The target was MLP-like protein 328 (MLP328) from Arabidopsis thaliana.

Target sequence: MATSGTYVTEVPLKGSAEKHYKRWRSENHLFPDAIGHHIQGVTIHDGEWDSHGAIKIWNYTCDGKPEVFKERREIDDENMAVTFRGLEGHVMEQLKVYDVIFQFIQKSPDDIICKITMIWEKQNDDMPEPSNYMKFVKSLAADMDDHVLKA

Starting antibody Fv, with each chain numbered sequentially: VH: EVQLVQSGAEVKKPGSSVKVSCKASGGTFSSYTIGWVRQAPGQGLEWMGGIIPILGTADYAQKFQGRVTITADESTTTAYMELSGLTSDDTAVYYCARHEYDYRGAFDIWGQGTTVTVSS VL: EIVLTQSPDFQSVTPKEKVTITCRASQSIGSYLHWYQQKPDQPPKLLIKYASQSFSGVPSRFSGSGSGTDFTLTINGLEAEDAGTYYCHQYSSLPWTFGPGTKVDIK

Every structure and every effect on binding described here was computed rather than measured.

## Mutant 1: CDR-H3 side-chain size

Heavy-chain E100G/Y103S/R104T shortened side chains in the starting design, the initial template, which had no reliable placement on the target. The mutant was predicted to fare just as poorly. It too lacked a dependable pose, and the template was unchanged.

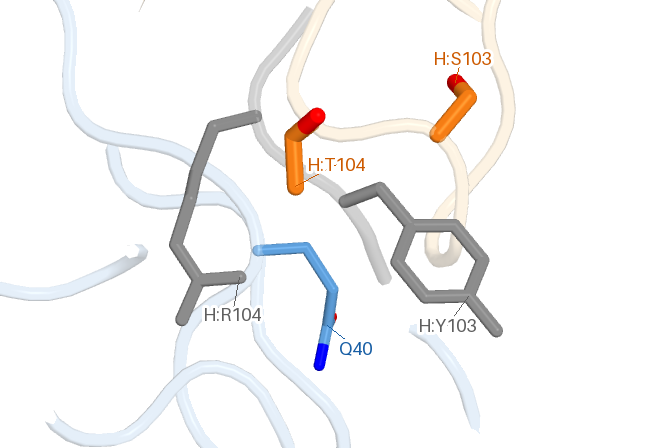
Heavy-chain Y103S/R104T is shown near target Gln40, with the old binder overlaid on the new pose, old side chains in gray, new ones in orange and target residues in blue. Here and below, any dashes link polar atoms that lie close in one sampled model; the description keeps to bonds found in a majority of the models.

## Mutant 2: A CDR-H2 aspartate

Heavy-chain D59S removed a negative charge that had no assignable partner. Relative to the template, it made an equally poor predicted binder. The pose remained unsettled, so the replacement was dropped.

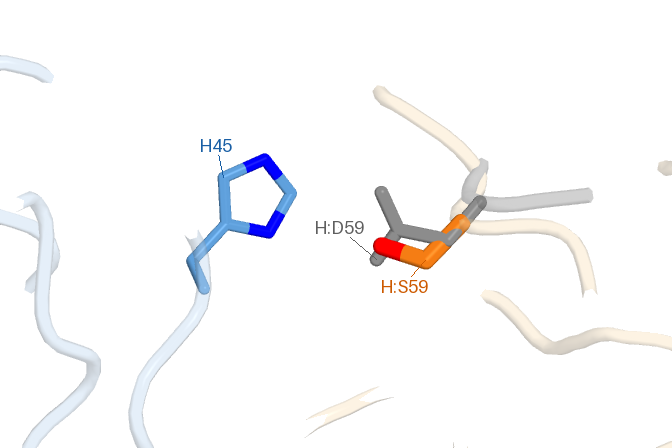
Heavy-chain D59S is shown with target His45.

## Mutant 3: Aromatic rings

Heavy-chain L55F/Y101W/D102Y enlarged residues whose contacts were likewise undefined. The computed effect on binding was neutral. Extra aromatic surface at these positions did not settle the pose, and the starting design stayed.

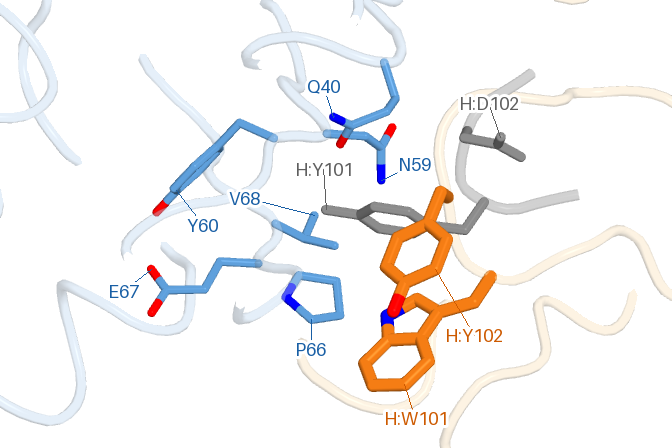
Heavy-chain Y101W/D102Y is shown with target Gln40, Asn59, Tyr60 and Pro66 to Val68.

## Mutant 4: Heavy-chain positions 104 and 105

Heavy-chain R104P/G105Y replaced a flexible pair in CDR-H3, still without defined contacts. This yielded a binder expected to grip the target far more firmly, and it became the template.

Heavy-chain Pro104 lay against target Gln40, Gly41 and Asn59, all strand residues, while heavy-chain Tyr105 hydrogen-bonded to that asparagine. Adding proline and removing glycine both restrict a backbone, so the loop may have been held in a shape suited to the sheet. Neither replacement was tested alone.

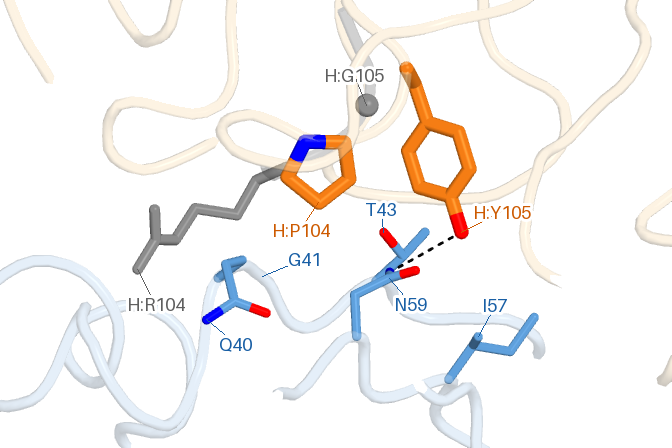
Heavy-chain R104P/G105Y is shown with target Gln40, Gly41 and Asn59, with the old binder overlaid on the new pose.

## Mutant 5: Charge in CDR-L1

Light-chain Q27K replaced a glutamine that grazed target Glu48. Against the template, the prediction was worse, and the mutant was set aside.

The lysine formed a salt bridge with target Glu48, and other contacts appeared, but heavy-chain Pro104 lost its packing against target Gly41. The contacts did not clearly explain the decline.

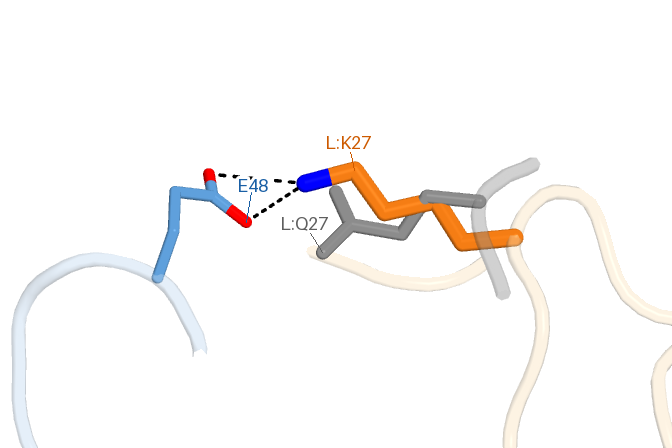
Light-chain Q27K is shown with target Glu48.

## Mutant 6: The middle of CDR-H3

Heavy-chain Y101W/Y103S/P104T came next. Heavy-chain Tyr101 had rested against target Gln40, Tyr60 and Pro66, hydrogen-bonding to the Tyr60 backbone. In the same loop, Tyr103 had no lasting partner, and Pro104 covered target Gln40, Gly41 and Asn59.

Relative to the template, this made a far poorer predicted binder, which was discarded. No reliable pose survived. Losing the proline's rigidity was a plausible cause, although the bulkier tryptophan could also have been responsible.

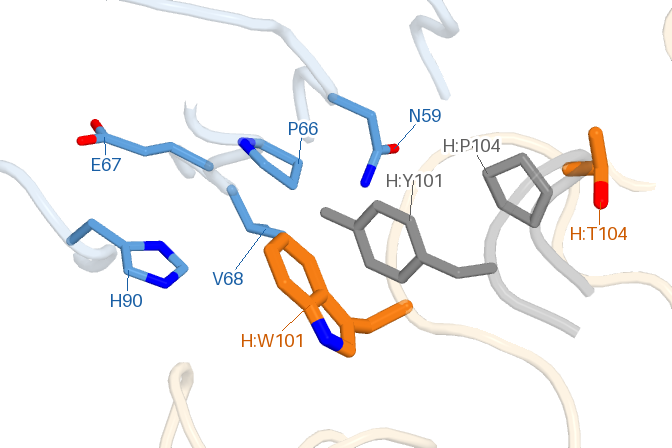
Heavy-chain Y101W/P104T is shown with target Asn59, Pro66, Val68 and His90, with the old binder overlaid on the new pose.

## Mutant 7: Heavy-chain position 55

Heavy-chain L55F replaced a leucine nestled against target Ile57, Val68, Lys70 and Glu88. It had essentially no effect on modelled binding and was not kept.

The ring exchanged target Ile57 for Gly89. Heavy-chain Asp59 gained a salt bridge to target Lys70, while light-chain Tyr50 lost contacts with target Pro32 and Asp33. These and other shifts may have cancelled out.

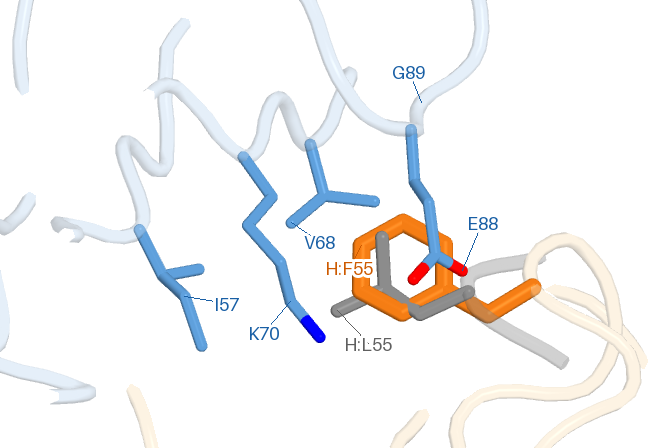
Heavy-chain L55F is shown with target Ile57, Val68, Lys70, Glu88 and Gly89.

## Mutant 8: Three loops at once

Heavy-chain L55F/Y103W was combined with light-chain S93R. The leucine occupied the patch around target Val68, the tyrosine had no persistent contact, and the serine brushed target Thr43 and Ile44. The resulting binder was predicted to hold the target more firmly and became the template.

Light-chain Arg93 lay along target Ile44, hydrogen-bonded to the Gly47 backbone and formed a salt bridge with Glu48. Heavy-chain Phe55 covered target Val68, Phe69, Lys70, Glu88 and Gly89, whereas heavy-chain Trp103 found no stable partner. Since L55F alone had been neutral, the long, charged arginine was the likeliest contributor, though it was not isolated.

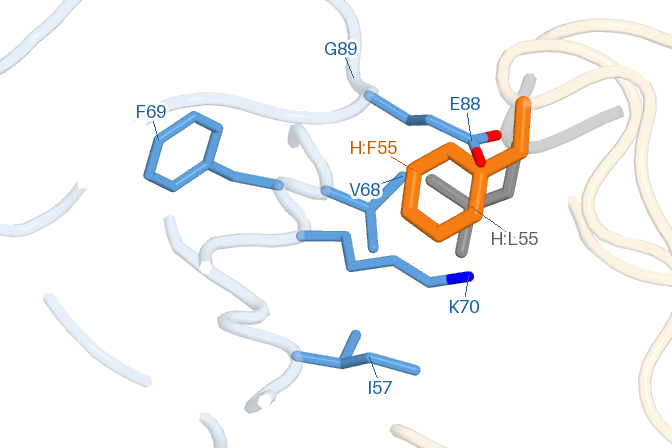
Heavy-chain L55F is shown with target Ile57, Val68 to Lys70, Glu88 and Gly89.

## Mutant 9: CDR-H3 and CDR-L1

Heavy-chain D102G/P104S accompanied light-chain S31R. The aspartate had leaned on target Gln40 and Pro66, and the proline on Gln40 and Asn59, while the light-chain serine had no regular partner. The prediction came out far worse than for the template, which was retained.

Light-chain Arg31 formed a salt bridge with target Asp33, heavy-chain Ser104 hydrogen-bonded to target Asn59, and the glycine only skimmed target Gln40. However, CDR-H2 lost packing at target Phe69 and Lys70. A more flexible CDR-H3 may have unsettled the neighboring loop.

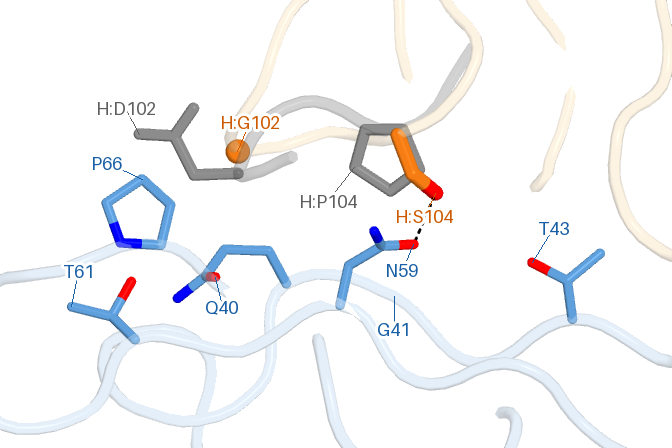
Heavy-chain D102G/P104S is shown with target Gln40, Gly41, Asn59 and Pro66.

## Mutant 10: CDR-H3 and CDR-L3

Heavy-chain D102M was paired with light-chain L94S. The aspartate touched target Gln40 and Pro66, while the leucine rested on target His45 and shared a backbone hydrogen bond with Ile44. Relative to the template, the pair made a much poorer binder in the model and was dropped.

The pose became uncertain. Serine can make the same backbone bond, but leucine's packing may have kept it aligned. An effect of the methionine could not be excluded.

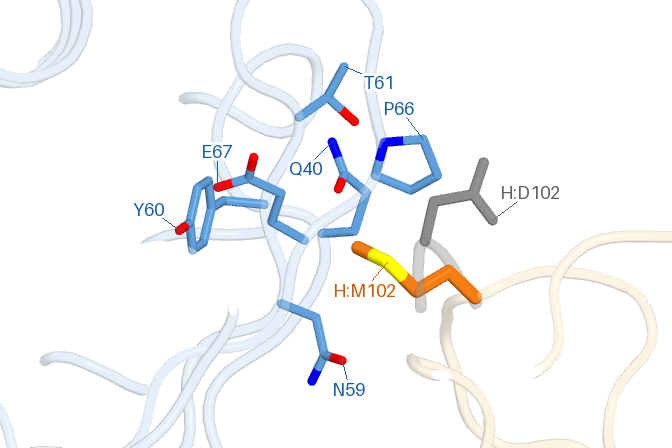
Heavy-chain D102M is shown with target Gln40, Asn59 to Thr61, Pro66 and Glu67.

## Mutant 11: Along CDR-H3

Heavy-chain H99Y/E100S/P104S changed a histidine and a glutamate without lasting target contacts, plus the proline on target Gln40 and Asn59. The computed effect on binding was strongly unfavorable, so the template stood.

None of the new residues engaged the target consistently. Heavy-chain Trp103 now met target Asn59, Pro66 and Val68, while heavy-chain Tyr101 lost contacts with Asn59 and Pro66, suggesting a rearranged loop. Every mutant that removed the proline had fared far worse, though always with other replacements present.

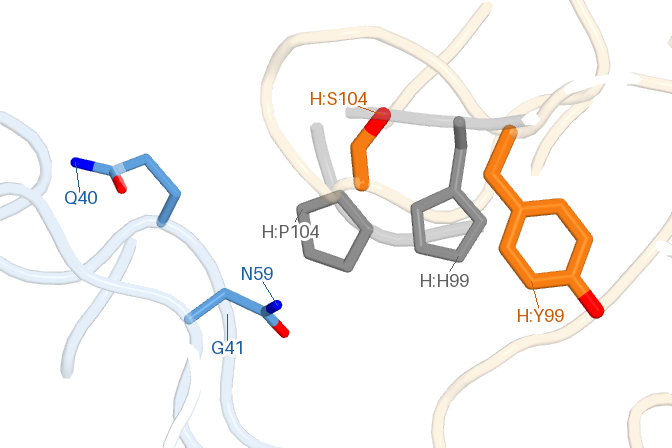
Heavy-chain H99Y/P104S is shown with target Gln40, Gly41 and Asn59.

## Mutant 12: Both CDR1 loops and CDR-H3

Heavy-chain S30R/D102G was joined by light-chain G30S/S31R. Of the old residues, only the aspartate had steady contacts, with target Gln40 and Pro66. This yielded a binder expected to grip more firmly, and it became the template.

Heavy-chain Arg30 formed a salt bridge with target Glu93, and light-chain Arg31 with target Asp33. Light-chain Ser30 brushed target His29, and heavy-chain Gly102 grazed the aspartate's former partners. Charge pairing with acidic helix residues probably helped. Because D102G and S31R had also been in mutant 9, suspicion for that earlier loss fell more heavily on P104S.

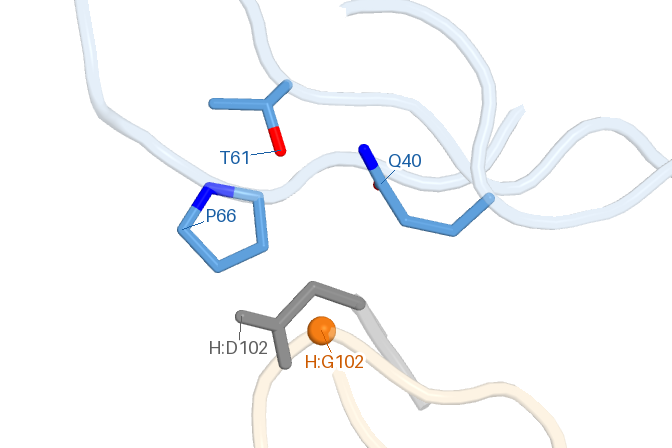
Heavy-chain D102G is shown with target Gln40, Thr61 and Pro66.

## Mutant 13: Tyrosines in CDR-H2 and CDR-L3

Heavy-chain F55Y came with light-chain R93Y. The phenylalanine covered target Ile57, Val68 to Lys70, Glu88 and Gly89, and the arginine engaged target Ile44, Gly47 and Glu48. Against the template, the prediction was far worse, and neither replacement was kept.

Light-chain Tyr93 packed against target Ile44, Glu48 and Trp49 and hydrogen-bonded to Glu48 and Trp49, but the salt bridge and Gly47 bond were gone. Heavy-chain Tyr55 lacked the contacts with target Ile57 and Phe69. The lost charge, the cost of burying a hydroxyl, or both could account for the decline.

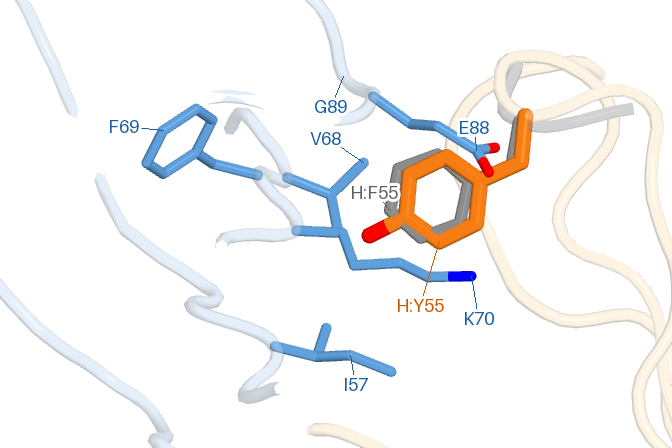
Heavy-chain F55Y is shown with target Ile57, Val68 to Lys70, Glu88 and Gly89.

## Mutant 14: Tyrosines in both CDR3 loops

Heavy-chain H99Y and light-chain W96Y replaced a histidine without a regular partner and a tryptophan resting on target Thr43. Predicted binding was essentially unaffected, and the template stayed.

Heavy-chain Tyr99 remained unengaged, and light-chain Tyr96 only skimmed target Ile44. Heavy-chain Pro104 lost its packing, perhaps offset by gains such as heavy-chain Ile52 against target Ile57. This suggested that the proline mattered more for loop shape than for its own contacts.

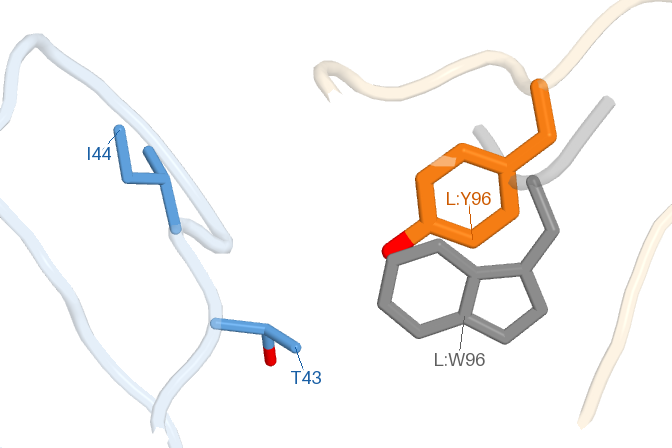
Light-chain W96Y is shown with target Thr43 and Ile44.

## What the predictions favored

Mutant 12 was the best design overall, with a confidently modelled interface and far better predicted binding than the start. It carried heavy-chain S30R/L55F/D102G/Y103W/R104P/G105Y and light-chain G30S/S31R/S93R.

Final sequence: VH: EVQLVQSGAEVKKPGSSVKVSCKASGGTFRSYTIGWVRQAPGQGLEWMGGIIPIFGTADYAQKFQGRVTITADESTTTAYMELSGLTSDDTAVYYCARHEYGWPYAFDIWGQGTTVTVSS VL: EIVLTQSPDFQSVTPKEKVTITCRASQSISRYLHWYQQKPDQPPKLLIKYASQSFSGVPSRFSGSGSGTDFTLTINGLEAEDAGTYYCHQYSRLPWTFGPGTKVDIK

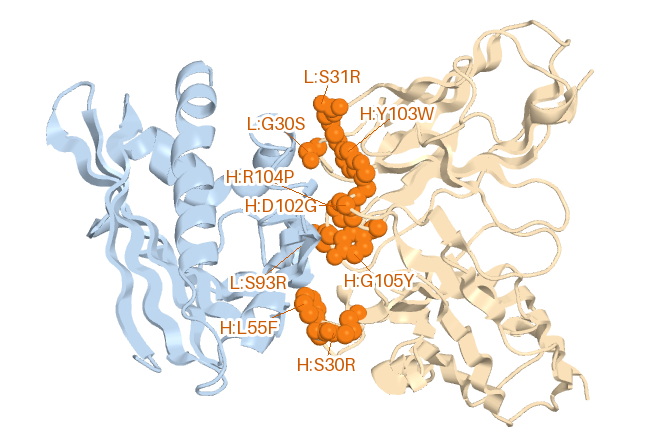
The whole final complex is shown with the target in pale blue, the binder in pale orange and side chains differing from the start as orange spheres.

The predictions favored heavy-chain Pro104 over target Gln40 and Asn59, alongside the Tyr105 introduced with it. They also favored nonpolar side chains at heavy-chain 52, 54 and 55 around target Val68 and Gly89, with leucine or phenylalanine serving at 55. The backbone of light-chain Ser92 and Leu94 paired with target Ile44, and light-chain Tyr32 and Tyr50 covered target Pro32. Arginines suited heavy-chain 30, light-chain 31 and light-chain 93, facing target Glu93, Asp33 and Glu48 respectively.

The predictions disfavored combinations that removed heavy-chain Pro104, put serine at light-chain 94, or placed tyrosines at heavy-chain 55 and light-chain 93. A new salt bridge did not guarantee a gain, as light-chain Q27K showed; added charge appeared useful only when the rest of the fit was largely preserved.